A tryptophan, the bulkiest of side chains, lies amid a largely hydrophobic, helical surface on our target, a DUF3310 domain-containing protein from Coriobacteriales.

The target sequence: MDQSVDKEIHEPSRVSHPIHYAGDGKVECMDALRSMMAPIKDNLSGTVAYWWGCAFKYLWRWYLKNGLEDLLKARQCLDYLIEDYTSKADHESRG

The starting design, a two-helix minibinder of 64 residues: SKEIDELIEIVIEKLRQLFEILSRMIKEGEGSKEKRKLLKMLKGLTSIFKNQVKYYQKKREAQQ

Predicted starting complex, target first:
Amino acid sequence: MDQSVDKEIHEPSRVSHPIHYAGDGKVECMDALRSMMAPIKDNLSGTVAYWWGCAFKYLWRWYLKNGLEDLLKARQCLDYLIEDYTSKADHESRG
Amino acid sequence: SKEIDELIEIVIEKLRQLFEILSRMIKEGEGSKEKRKLLKMLKGLTSIFKNQVKYYQKKREAQQ
């Protein structure tokens, strides 16, 4: 094994997301989503975490990408969250 | 457009409703620290959305 230069891949293997995921072009949507979800992810079920992530994504990017379509999808995600938390609130008050 | 304006109002109302539900659950006491983290995230998300709405409205006004 004669490798005279042992250089690990030092260059970051960054996957750039499309511009439509960057709000004003300064922060990538997926990086912002990760940061927002990190403090709460351990306390969410998979389904609830999915709807929070979707709501965040659509509300973050609607202006720069799909406008009306993203707002409609954001409303749908928020409706699912409202329904789910309303059911949980009713269930908890019983006990 | 008019459809976008109407939907913006609806989305703001849905964000407010979700905030009230989570606030009510915190009053019940169980897991309140975790739910406070959710409220903080929701408040941040609402602020981001409202700023985008202001920017959208200013840009639309500048176009006519």
């Amino acid at each position: 094994m004669d490798q005279s230069v042992d250089k690990e891949i030092h260059e970051p293997s960054r996957v750039s997301h499309p511009i439509h995921y960057a709000g004003d072009g300064k922060v990538e949507c997926m990086d912002a989503l990760r940061s927002m979800m990190a403090p709460i992810k351990d306390n969410l079920s998979g389904t609830v975490a999915y709807w929070w992530g979707c709501a965040f994504k659509y509300l973050w990017r609607w202006y720069l990408k799909n406008g009306l379509e993203d707002l409609l999808k954001a409303r749908q995600c928020l409706d699912y969250l409202i329904e789910d938390y309303t059911s949980k609130a009713d269930h908890e008050s019983r006990g | 457009s008019k459809e976008i304006d109407e939907l913006i109002e609806i989305v703001i109302e849905k964000l407010r409703q979700l905030f009230e539900i989570l606030s009510r659950m915190i009053k019940e006491g169980e897991g309140s620290k975790e739910k406070r983290k959710l409220l903080k995230m929701l408040k941040g998300l609402t602020s981001i959305f409202k700023n985008q709405v202001k920017y959208y409205q200013k840009k639309r006004e500048a176009q006519q």

That tryptophan is the target's Trp52. All structures and binding changes here come from computation, not laboratory measurement. Mutations are always in the binder, and each mutant is built from and compared with the working design, the best so far.

Met41, on helix 2, touches target Met36, Ile40 and Trp52. How does p.Met41Phe affect the bound state?

Result: The modelled complex is stabilised, and Phe41 is kept. The ring retains those partners and adds target Leu33, Met37 and Phe56, probably filling this hydrophobic pocket more fully.

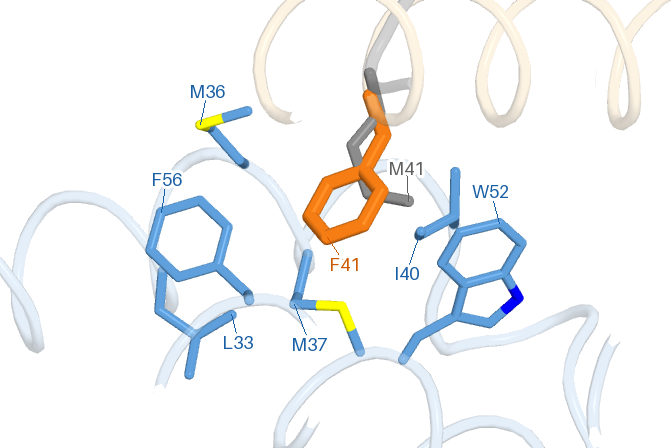
The p.Met41Phe site, old side chain gray and new orange, with target Leu33, Met36, Met37, Ile40, Trp52 and Phe56 in blue. Each close-up shows one of several predicted models, with close polar atoms joined by dashes; only those that persist from model to model count as bonds in the text.

Leu7 rests against target Leu68, Leu71 and Leu72, and binder Lys37 against target Pro39. Is binding lost with p.Leu7Gln + p.Lys37Leu?

Result: Yes, predicted binding declines. Gln7 keeps the leucine contacts and hydrogen-bonds to target Arg75, while Leu37 adds target Ile40. A polar amide among leucines may cost more than its bond repays, though either mutation could be responsible.

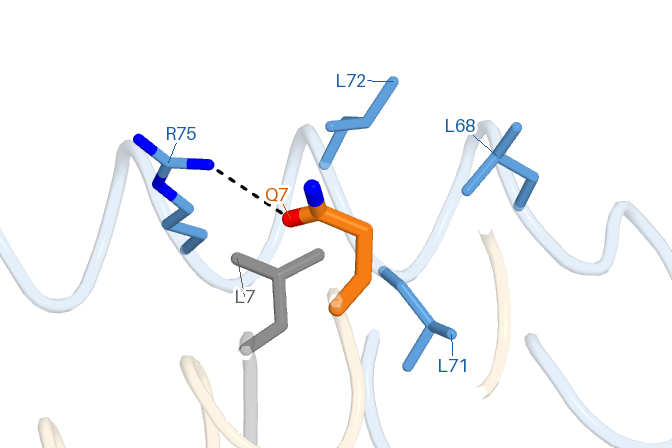
The p.Leu7Gln site with target Leu68, Leu71, Leu72 and Arg75.

Ile4 touches target Leu68, Lys14 forms a salt bridge with target Asp79, and Lys37 meets target Pro39. Does p.Ile4Lys + p.Lys14Val + p.Lys37Met undermine the working design?

Result: Yes, severely, and the prediction gives no reliable pose. Losing the salt bridge and placing a charge beside a leucine are both plausible causes.

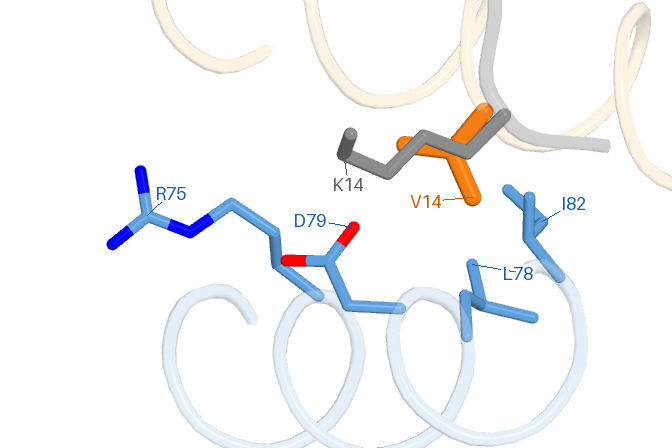
The p.Lys14Val mutation laid onto the earlier pose, with target Arg75, Leu78, Asp79 and Ile82.

Ile10 contacts target Arg75, Leu22 contacts target Tyr85, and Phe41 occupies its pocket. Would p.Ile10Ala + p.Leu22Pro + p.Phe41Glu help or hurt?

Result: It is predicted to hurt badly, leaving the binder's placement uncertain. Glutamate would bury a charge in an oily pocket, and proline could disrupt helix 1.

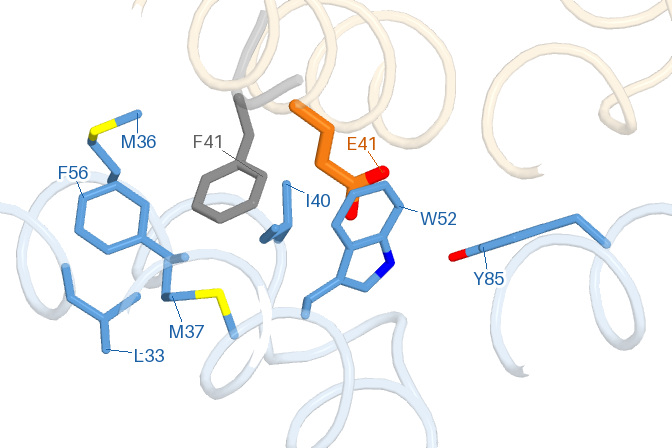
The p.Phe41Glu mutation on the earlier pose, with target residues including Met36, Trp52 and Phe56.

Leu38 lies against target Ile40, Trp52 and Tyr85, and binder Tyr55 against target Tyr63. What's the verdict on p.Leu38Met + p.Tyr55His?

Result: No real change in predicted binding, so the working design stays. Met38 loses target Tyr85, while His55 adds a hydrogen bond to target Tyr63. The effects may be small, or may cancel.

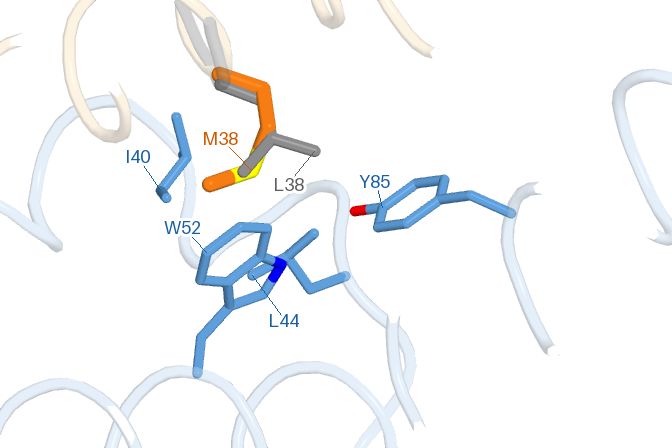
The p.Leu38Met site with target Ile40, Leu44, Trp52 and Tyr85.

Leu18, on helix 1, nestles among target Trp52, Leu81 and Ile82. Is the p.Leu18Tyr version a better binder?

Result: No, it is predicted to be far poorer. Tyr18 retains only target Leu81, and contacts shift elsewhere. The space probably cannot accommodate a long ring with a polar tip.

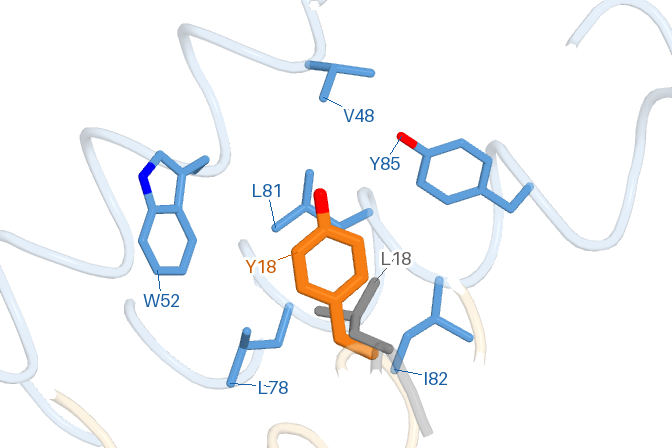
The p.Leu18Tyr site with target residues including Trp52, Leu81 and Ile82.

Besides pairing with target Asp79, Lys14 lies along target Arg75, Leu78 and Ile82. Binder Glu34 touches target Asn43. What does p.Lys14Ile + p.Glu34Asp do to the bound state?

Result: The modelled complex is greatly destabilised, with no trustworthy arrangement. Since aspartate preserves glutamate's charge, the missing lysine is the likelier cause.

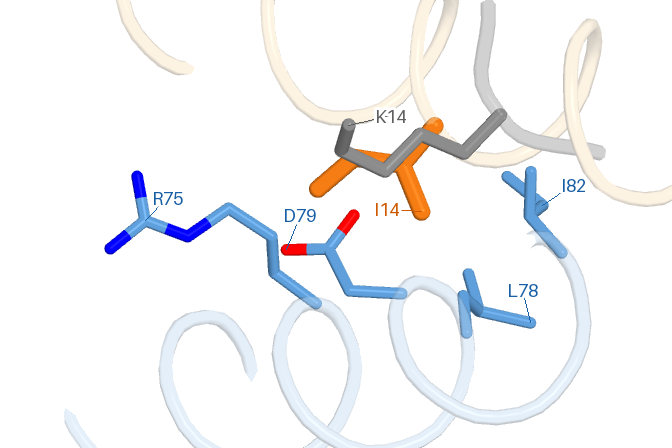
The p.Lys14Ile mutation on the earlier pose, with target Arg75, Leu78, Asp79 and Ile82.

Val11, on helix 1, touches target Leu59, and Tyr55 meets target Tyr63. Is binding lost with p.Val11Ile + p.Tyr55Pro?

Result: No, predicted binding improves, and both mutations are kept. Ile11 also reaches target Leu71, and binder Ile4 gains target Trp62 and Leu71. Pro55 only grazes target Tyr63. Isoleucine's extra carbon may tighten the packing, but its effect cannot be separated from proline's.

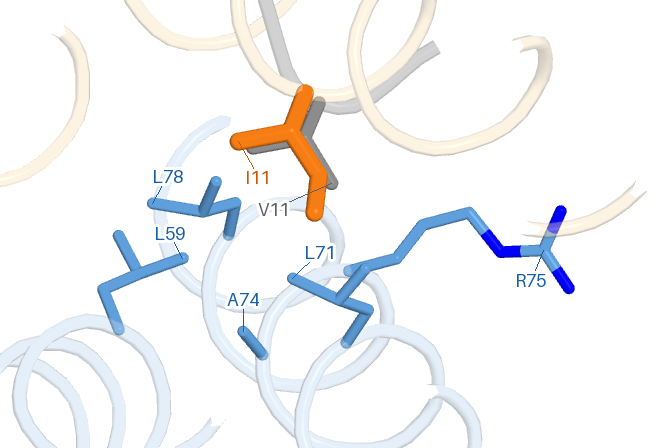
The p.Val11Ile site with target residues including Leu59 and Leu71.

Met25 touches target Tyr85, Lys88 and Ala89. In the binder's loop, Glu30 sits near the like-charged target Glu92, while Phe41 remains in its pocket. Does p.Met25Leu + p.Glu30Asp + p.Phe41Met undermine the working design?

Result: Yes, computed binding weakens. Leu25 keeps the same partners, Asp30 makes no lasting contact, and Met41 gives up target Leu33, Met37 and Phe56. Undoing the earlier pocket gain is the likely reason.

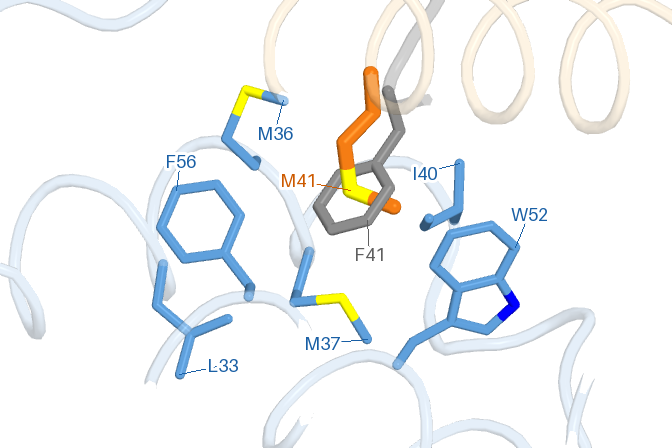
The p.Phe41Met site with target residues including Leu33, Met37 and Phe56.

Leu7 meets the target's leucine cluster and Arg75, binder Lys40 has no consistent partner, and Phe41 fills the pocket. Would p.Leu7Met + p.Lys40Ile + p.Phe41Ile help or hurt?

Result: It hurts predicted binding greatly. Met7 keeps its neighbours and binder Ile40 stays unengaged, but Ile41 loses target Leu33, Trp52 and Phe56. A shorter, branched side chain probably cannot span the pocket, though the other mutations may contribute.

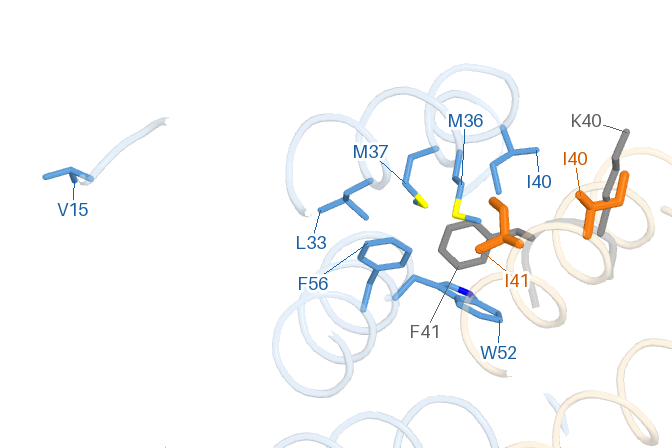
The p.Lys40Ile + p.Phe41Ile sites with target residues including Met36, Met37, Ile40 and Trp52.

Lys14 pairs with target Asp79, while binder Gln52 hydrogen-bonds to target Trp62 and the backbone of target Trp60. What's the verdict on p.Lys14Met + p.Gln52Ile?

Result: Unfavorable, with much weaker predicted binding and no dependable pose. Methionine resembles lysine's stalk without its charge, and isoleucine cannot make glutamine's side-chain hydrogen bonds. This mutant alone cannot tell those losses apart.

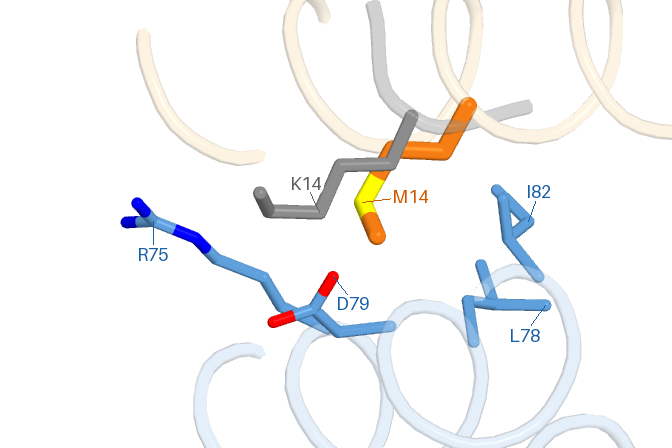
The p.Lys14Met site with target Arg75, Leu78, Asp79 and Ile82.

Glu3 touches target Leu68, Ile21 touches target Tyr85, and Phe49 sits among target Leu59, Trp62 and Leu71. Does p.Glu3Trp + p.Ile21Val + p.Phe49Tyr make a better binder?

Result: No, it is predicted to be far poorer and cannot be placed reliably. Burying tyrosine's hydroxyl is one possible cause, but there are no contacts to confirm it.

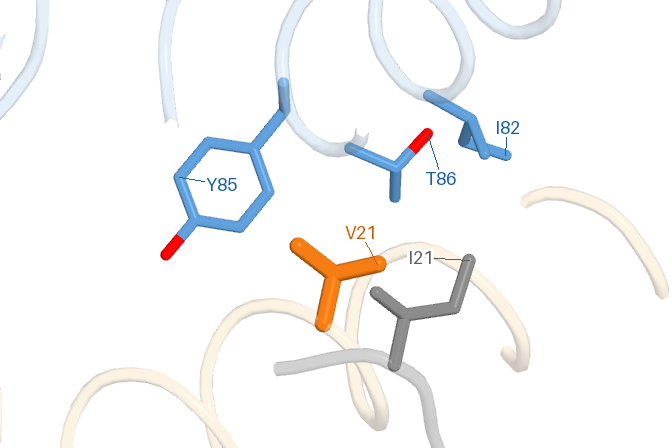
The p.Ile21Val site with target Ile82, Tyr85 and Thr86.

Glu28 lies near target Glu92, Lys40 lacks a regular partner, and Phe49 contacts target Leu59, Trp62 and Leu71. How does p.Glu28Val + p.Lys40Glu + p.Phe49Gly affect the bound state?

Result: It is strongly destabilised in the prediction, and no convincing pose emerges. Glycine would leave a cavity and loosen the helix, which may explain much of the drop.

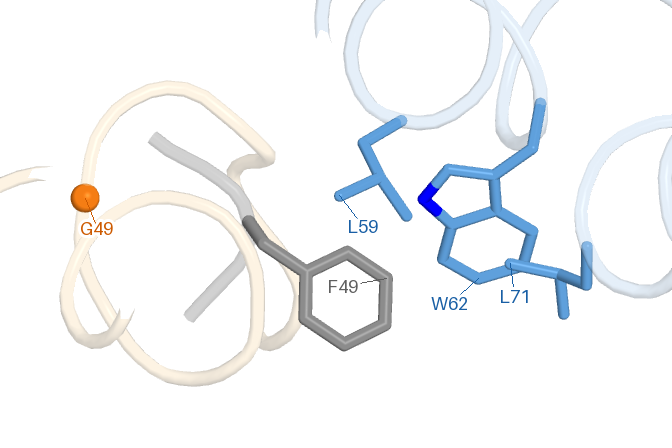
The p.Phe49Gly mutation on the earlier pose, with target Leu59, Trp62 and Leu71.

Leu38, on helix 2, bridges target Ile40, Trp52 and Tyr85. Is binding lost with p.Leu38Tyr?

Result: Yes, predicted binding falls sharply. Tyr38 touches target Ile40 and Leu44 but leaves both aromatic partners. Flexible methionine was tolerated here in a paired mutant, suggesting that the rigid, polar-tipped ring fits poorly.

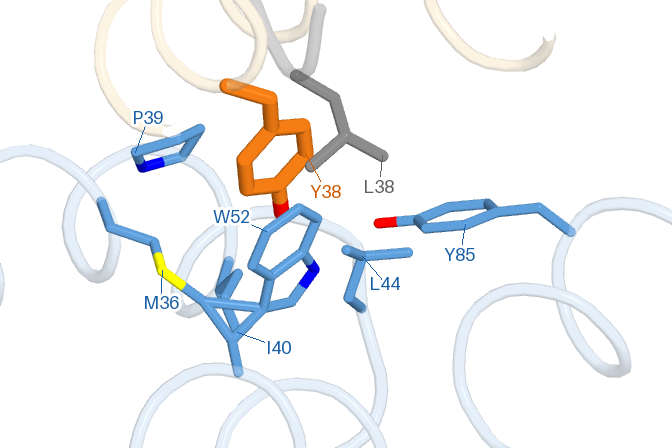
The p.Leu38Tyr site with target residues including Ile40, Leu44, Trp52 and Tyr85.

Glu30 is close to target Glu92, Lys37 touches target Pro39, and Gln52 hydrogen-bonds to target Trp60 and Trp62. Does p.Glu30Ile + p.Lys37Gly + p.Gln52Ile undermine the working design?

Result: No, it builds on its predicted binding, and all three are kept. Ile30 rests against target Glu92, Gly37 just brushes target Ile40, and Ile52 meets target Trp60, Trp62 and Tyr63. Relieved charge repulsion and added hydrophobic packing may both help. Because Ile52 is tolerated here, its earlier failure alongside p.Lys14Met points toward the lost lysine.

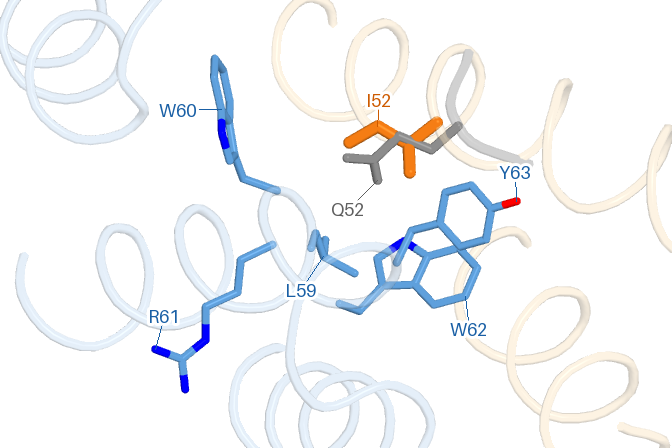
The p.Gln52Ile site with target residues including Trp60, Trp62 and Tyr63.

Leu7 now touches target Leu71, Leu72 and Arg75, and binder Leu45 touches target Phe56 and Leu59. Would p.Leu7Trp + p.Leu45Phe help or hurt?

Result: It is predicted to hurt severely, with no clear binding pose. Either larger ring could crowd a spot that leucine already fills.

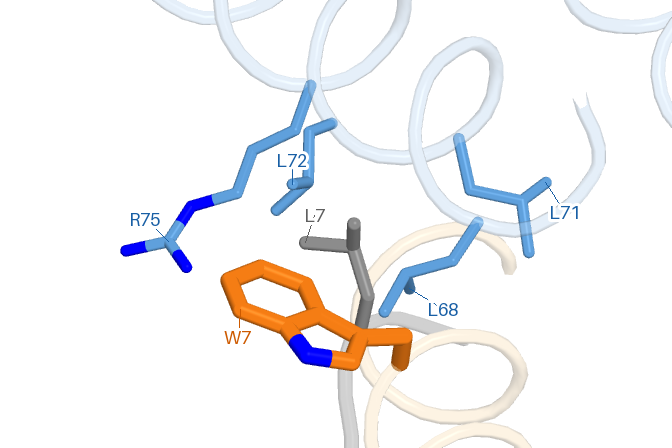
The p.Leu7Trp site with target Leu68, Leu71, Leu72 and Arg75.

The best design overall carries p.Val11Ile + p.Glu30Ile + p.Lys37Gly + p.Met41Phe + p.Gln52Ile + p.Tyr55Pro. It is predicted to bind far better than the starting design, with a confidently modelled interface.

Its sequence: SKEIDELIEIIIEKLRQLFEILSRMIKEGIGSKEKRGLLKFLKGLTSIFKNIVKPYQKKREAQQ

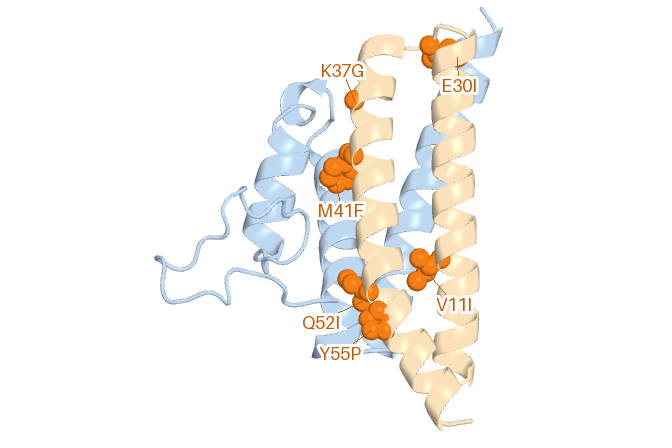
The final complex, target pale blue and binder pale orange, with side chains that differ from the start as orange spheres.

The predictions favor a closely fitted hydrophobic face with a well-placed charge. The clearest gain is Phe41, in the pocket lined by target Trp52 and Phe56. Keep binder Lys14 opposite target Asp79: every mutant replacing it lost a reliable pose, although none changed it alone. Leucine suits binder positions 18 and 38, where tyrosine by itself is very costly.

With less certainty, because the mutations came in groups, the predictions favor a binder with Leu7, Leu45 and Phe49, isoleucine at 11 and 52, and an uncharged residue at 30 beside target Glu92. They argue against burying polar groups, shrinking the phenylalanines, or forcing rings into spaces that leucine already fills.